The target is a DUF1566 domain-containing protein.

Target sequence: MNMPTPTAATIPQLAEGEIYVGGVANTAGELHHVILLPGDNDDATWQVQMEWAQSIGGDLPTRVEMLFLLENHRDEFQPDAYWSNQPDTDPGYSGWAWFQTFYYGFQHCYDQNYRCRARAVRRLPI

Starting minibinder: EDLPAVEVIALDPKYREPEDPKYFFSVAIKRGEESIQIDGFANSLEEVKEKIEEIAKKLGYKDFEEAYAAAKKVFPSRSNLDKV

Backbone model:
Amino acid sequence: MNMPTPTAATIPQLAEGEIYVGGVANTAGELHHVILLPGDNDDATWQVQMEWAQSIGGDLPTRVEMLFLLENHRDEFQPDAYWSNQPDTDPGYSGWAWFQTFYYGFQHCYDQNYRCRARAVRRLPI
Amino acid sequence: EDLPAVEVIALDPKYREPEDPKYFFSVAIKRGEESIQIDGFANSLEEVKEKIEEIAKKLGYKDFEEAYAAAKKVFPSRSNLDKV
């Protein structure tokens, strides 16, 4: 009796300087390949970093994606704070957004007019 | 009037060395649409309270307990020191 060979998951083609981060489910339970794009943008406001990430074909990471990056790719980041794409949804904190530090590995919020670094990811459905 | 929020995070030992701080804290003060955030690090919850009390007194509160009670009233989900 032959056991079926499991089909290996196919990692998408990566451009030069891209790093595969992983398969991450969104809030609807849909899996996406997450790919870290090259580039590390100097300190800027949240809106500037959101626009910068889009300008290079990506998006800022989600908080979940930031945890994957911290766990497996900490060396790809400076020991500094990096903006996520998630605004703060607490009613008293309108105009704030989440960031993650890569020096002690924690997440917190700043006013969106504060300055953090950014790196961008792109996502492909699995 | 200043409306502080007090957030405390116990830092994960996985991502720090033993000599690194054990806690991060943040005191946020909103005045209309602007906010001021004062962050710090500490090695114990007692040190967190001491540092927050210094900030609170500069803001015109009598002591830490008065400032924290005000913070919990306005920002109950964010002011988390009693949950750490």

Every structure and outcome here reflects a computed view of the interface, not a laboratory measurement.

## Step 1: F75N

Binder F75 sits in a loop and rests against target G92 and Y93. F75N is a predicted improvement on the starting design and becomes the running best. The asparagine only grazes target D90, P91 and Y93. Binder R78 loses its packing on target Y93, but the backbone of binder L3 and A5 now hydrogen-bonds to that tyrosine, and L3 meets target G92. Removing the ring may let the binder's N-terminal segment settle closer.

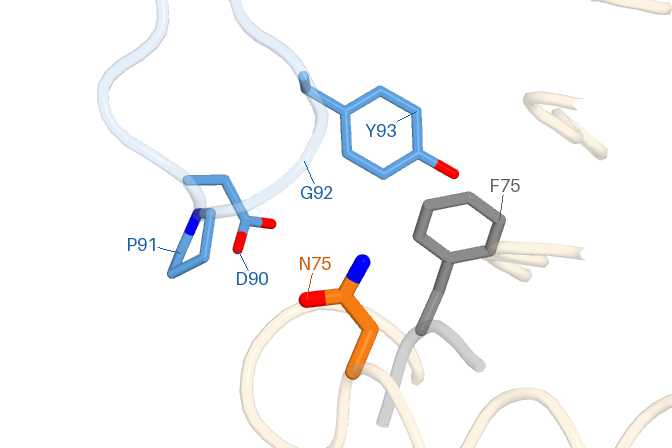
F75N, with the old side chain in gray, the new one in orange, and target D90, P91, G92 and Y93 in blue. These views use one predicted model apiece and draw its polar contacts as dashes; only those that persist from model to model count as bonds in the text.

## Step 2: Q37I

Binder Q37, on strand 3, lies against target W96 and Y110 and hydrogen-bonds to H108 and the backbone of C109. Predicted binding strength for Q37I is far lower than for the running best. No reliable bound arrangement emerges. Isoleucine's side chain cannot form hydrogen bonds, so the substitution probably removes a polar anchor.

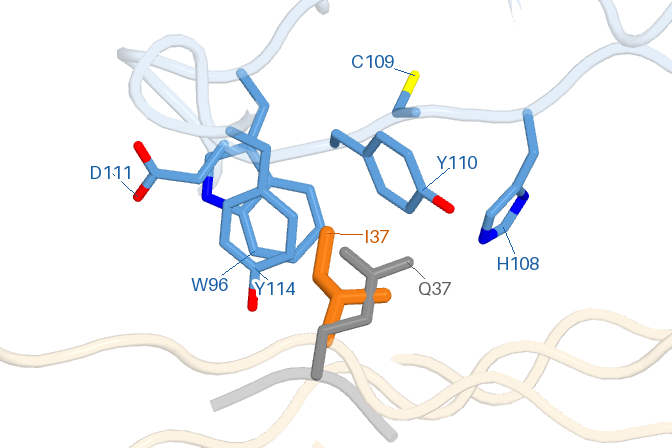
Q37I laid onto the earlier pose, near target W96, H108, C109 and Y110.

## Step 3: P4M

Binder P4, on strand 1, makes only glancing contact with target Y93. The sequence containing P4M is predicted to bind more tightly, and the substitution joins F75N in the running best. Methionine packs against Y93, and binder R78 regains its contact with that ring, while the contacts gained by binder L3 and A5 disappear. A long, flexible, nonpolar side chain plausibly covers the tyrosine better than proline can.

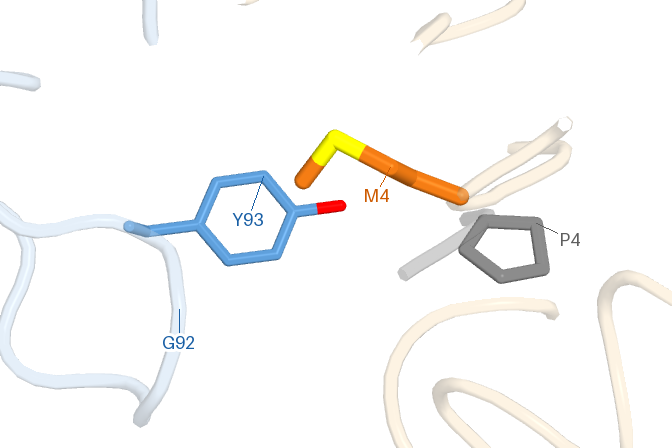
P4M beside target G92 and Y93.

## Step 4: I38E

Binder I38, on strand 3, has no lasting contact with the target. The I38E change badly hurts predicted binding. The variant cannot be placed on the target with confidence, and direct contacts do not explain why. Since side chains alternate sides along a strand, I38 may face the binder's core, where a charge would disturb the fold.

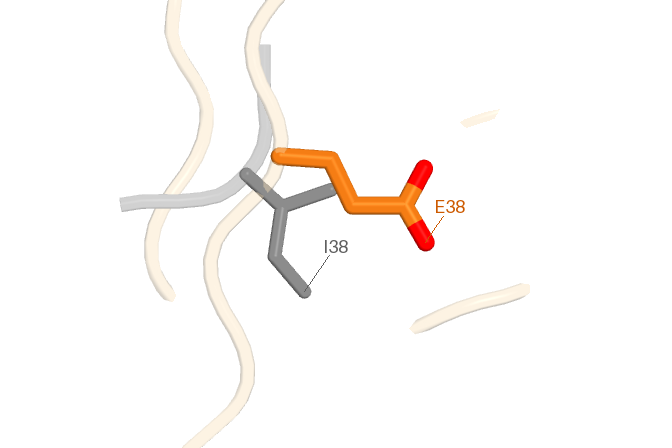
I38E laid onto the earlier pose, with no target residue close enough to draw.

## Step 5: L81I

Binder L81 is a loop residue that does not steadily touch the target. L81I registers as essentially no change in predicted binding, so leucine stays. Isoleucine also stays clear of the target, although binder S35 gains a hydrogen bond to target W96. The two similar side chains seem interchangeable here.

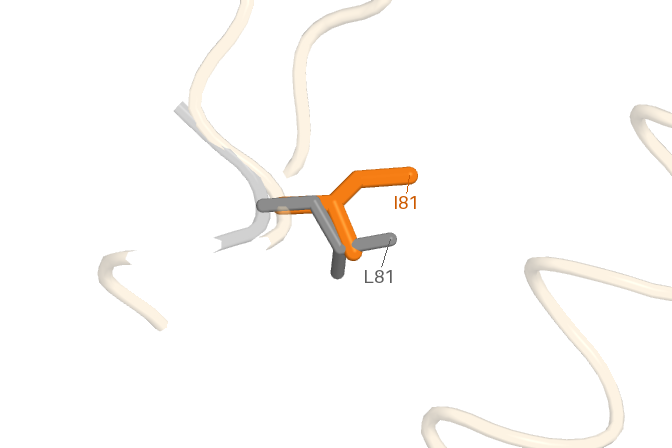
L81I, with no target residue close enough to draw.

## Step 6: F41V

Binder F41, on strand 3, presses against target Y104 and F106. Computed binding strength for F41V is lower than for the running best. Valine just brushes Y104 and loses F106, probably because it is too short to span these aromatic rings.

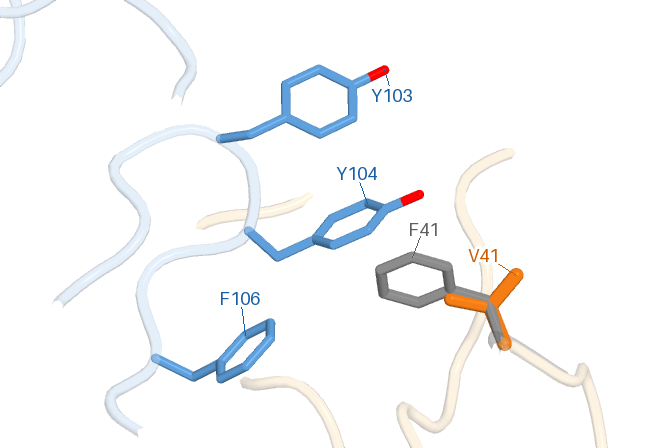
F41V with target Y103, Y104 and F106.

## Step 7: L11I

Binder L11 reaches from a loop to the same target pair, Y104 and F106. The sequence containing L11I is expected to bind about as tightly as the running best and is not adopted. Isoleucine keeps only Y104, and binder Y15 loses its hydrogen bonds to target E71 and R74. Meanwhile binder D20 gains packing and a hydrogen bond with target Y103, and binder M4 reaches target G92. The gains and losses may cancel.

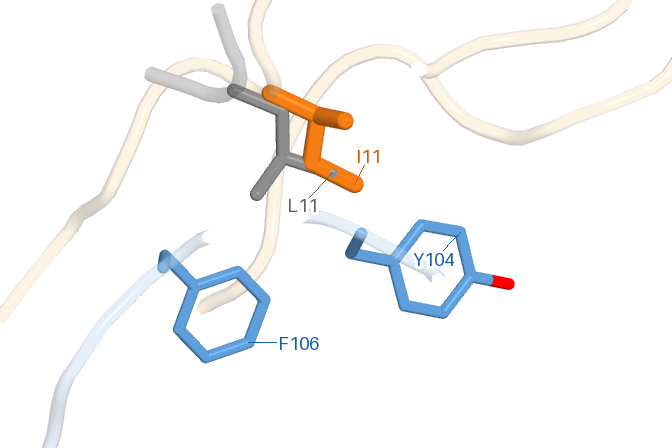
L11I beside target Y104 and F106.

## Step 8: R78P

Binder R78, in a loop, forms salt bridges with target D88 and D90 and leans on Y93. The R78P change severely hurts modelled binding. The prediction yields no dependable complex. Proline has neither the charge nor the reach to pair with the aspartates, and its rigid backbone may also distort the loop.

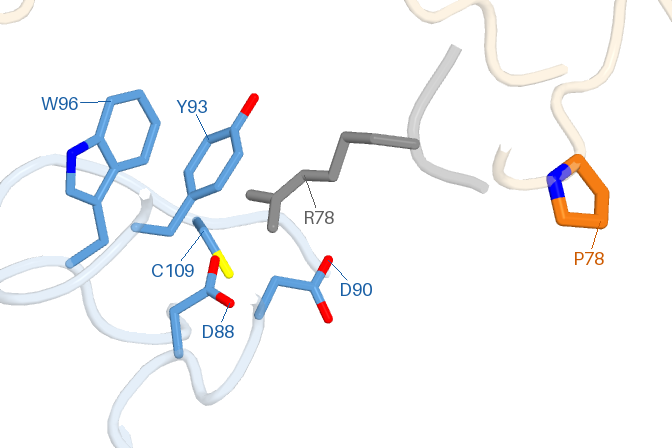
R78P laid onto the earlier pose, near target D88, D90 and Y93.

## Step 9: A5S

Binder A5, on strand 1, lightly touches target Y93. A5S amounts to no clear change in predicted binding, and alanine is kept. The new hydroxyl hydrogen-bonds to Y93, and binder I9, A28 and N75 gain packing on target H108, W96 and Y93, respectively. However, binder Q37 loses its hydrogen bond to target H108. A new hydrogen bond often gains little because it replaces one to water, which may apply here.

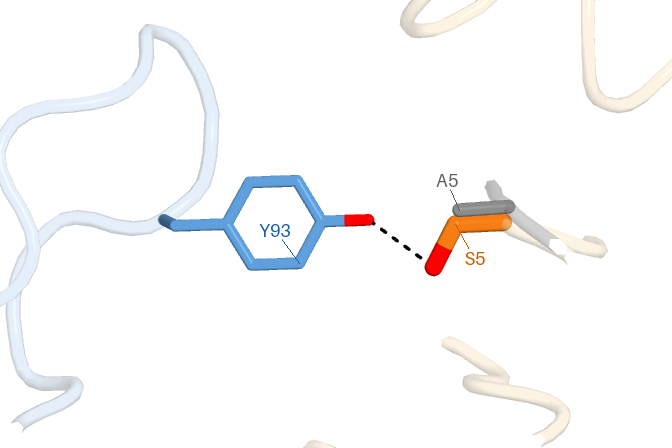
A5S next to target Y93.

## Step 10: A28S

Binder A28, on strand 2, skims target Y93 and W96. Predicted binding strength for A28S is roughly level with the running best, which stays as it is. Serine sits more closely against Y93 but makes no hydrogen bond to the target, so its hydroxyl seems to add little.

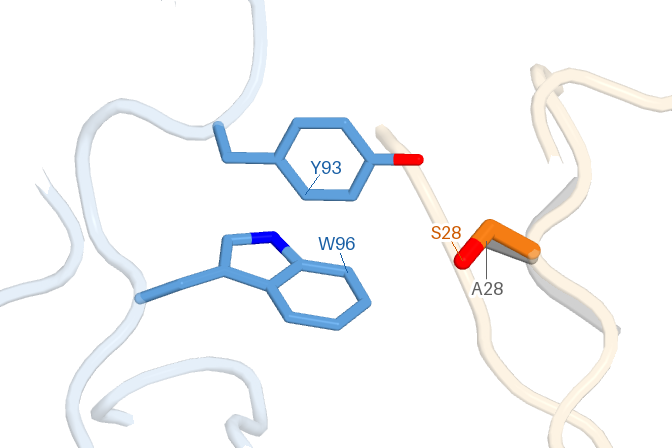
A28S with target Y93 and W96.

## Step 11: M4E

Binder M4, on strand 1, lies against target Y93. The sequence containing M4E is predicted to bind far more loosely. No trustworthy pose remains to inspect. Glutamate is similar in length to methionine, so charge is the likely problem: a carboxylate is costly to bury against a ring and may be repelled by target D88 and D90 in the same loop.

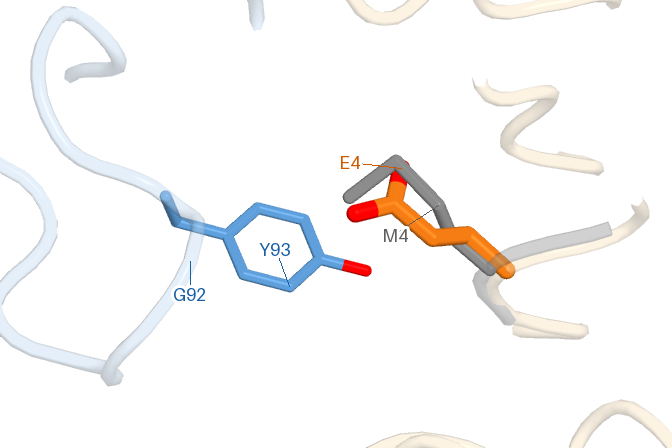
M4E laid onto the earlier pose, beside target G92 and Y93.

## Step 12: F24V

Binder F24, on strand 2, contacts target F106 and H108. The F24V change greatly hurts computed binding. Valine keeps F106 but no longer reaches H108, and binder Y15 comes away from target G105. The large ring probably fills space against the target's strand that valine leaves empty.

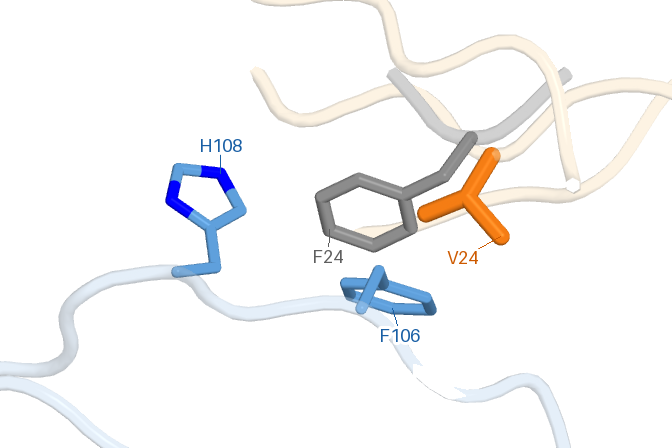
F24V with target F106 and H108.

## Step 13: I9Y

Binder I9, on strand 1, nestles against target F106. I9Y is a large predicted regression from the running best. Tyrosine loses F106 and only grazes target Q107 and H108. Binder A28 gains contact with target Y93, but binder E7 and Y15 lose packing on target H108 and G105, respectively, and binder Q37 loses its hydrogen bond to the target's C109 backbone. Such scattered losses suggest that the ring is too bulky and shifts the interface.

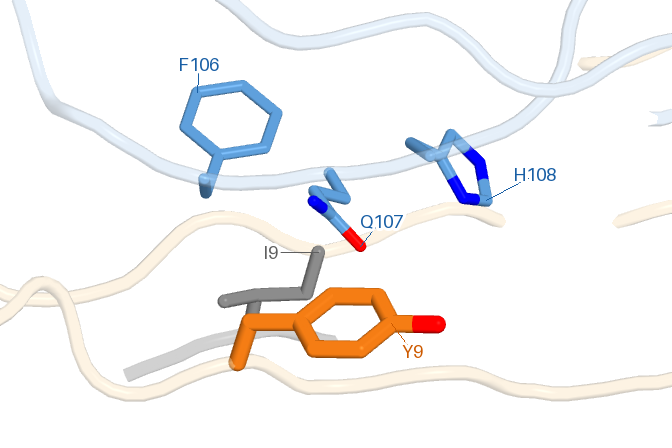
I9Y near target F106, Q107 and H108.

## Step 14: L11M

Binder loop residue L11 still touches target Y104 and F106. Modelled binding strength for L11M is lower than for the running best. Methionine keeps both partners and binder D20 gains packing and a hydrogen bond with target Y103, while binder Q37 loses its hydrogen bond to target H108. The contacts do not clearly explain the result, since A5S tolerates that same loss. Methionine's flexibility may cost more than the compact, branched shapes of leucine and isoleucine.

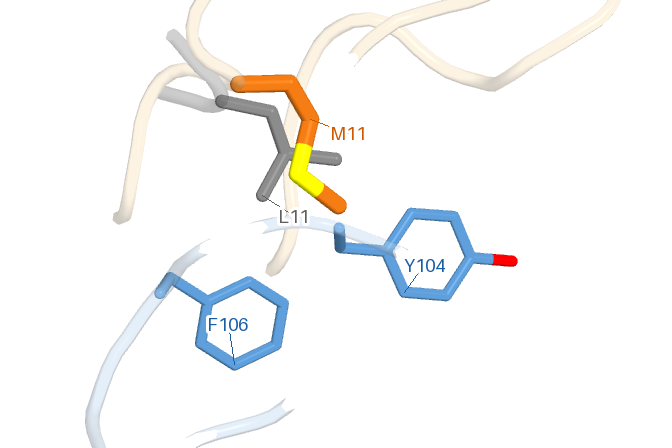
L11M beside target Y104 and F106.

## Step 15: N75W

Binder N75 makes only faint contact from its loop with target P91 and Y93. The sequence containing N75W is expected to bind much more loosely. Tryptophan spreads across target D90 through Y93, and target H108 gains a hydrogen bond from binder E7 and packing from I9. Yet binder S26 loses its hydrogen bond to H108, and binder Y15 loses target R74 and G105. Both phenylalanine and tryptophan fare worse than asparagine, suggesting that bulk here compromises the fit elsewhere.

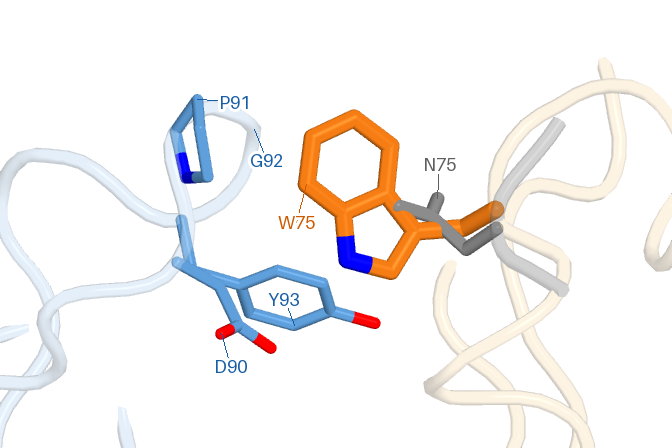
N75W with target D90, P91, G92 and Y93.

## Step 16: D20W

Binder D20, in a loop, rests on target Y104. The D20W change hurts predicted binding. Tryptophan contacts both target Y103 and Y104, but binder P21 loses its hold on Y104. The large ring may displace its neighbor or upset a turn that aspartate supports.

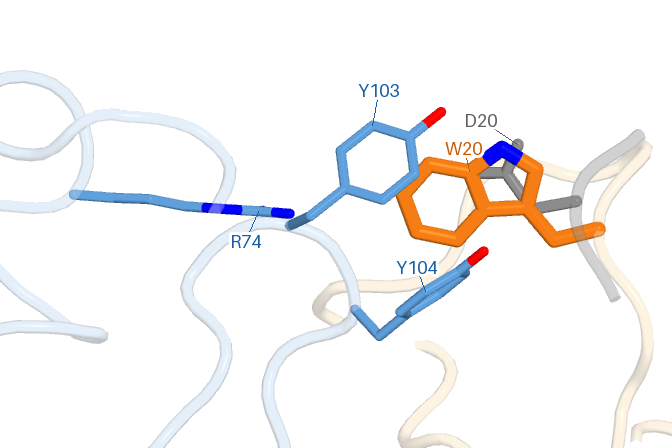
D20W near target R74, Y103 and Y104.

## What the target wants

The overall best design comes from step 3 and carries F75N and P4M. It is predicted to bind far better than the start, and its interface is modelled with confidence.

Final sequence: EDLMAVEVIALDPKYREPEDPKYFFSVAIKRGEESIQIDGFANSLEEVKEKIEEIAKKLGYKDFEEAYAAAKKVNPSRSNLDKV

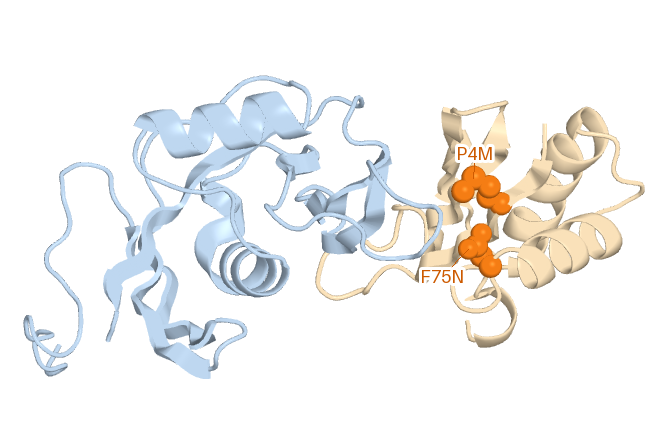
The final complex, with the target in pale blue, the binder in pale orange, and the changed side chains M4 and N75 as orange spheres.

The predictions favor closely fitted nonpolar side chains around target Y104, F106 and H108. Binder positions 24 and 41 prefer phenylalanine to the smaller valine, position 9 prefers isoleucine to tyrosine, and position 11 does better with leucine or isoleucine than with methionine. Against target Y93, binder position 4 does best with methionine.

They also favor keeping the polar anchors: binder Q37, which hydrogen-bonds to target H108 and the C109 backbone, and binder R78, which pairs with target D88 and D90. Each is compared with only one alternative. Binder position 75 prefers the small, polar asparagine, while positions 5 and 28 accept alanine or serine.

The predictions disfavor glutamate at binder positions 4 and 38, isoleucine at 37, proline at 78, aromatic bulk at 75 and tryptophan at 20. As both tryptophan substitutions show, a side chain can touch more of the target and still weaken predicted binding.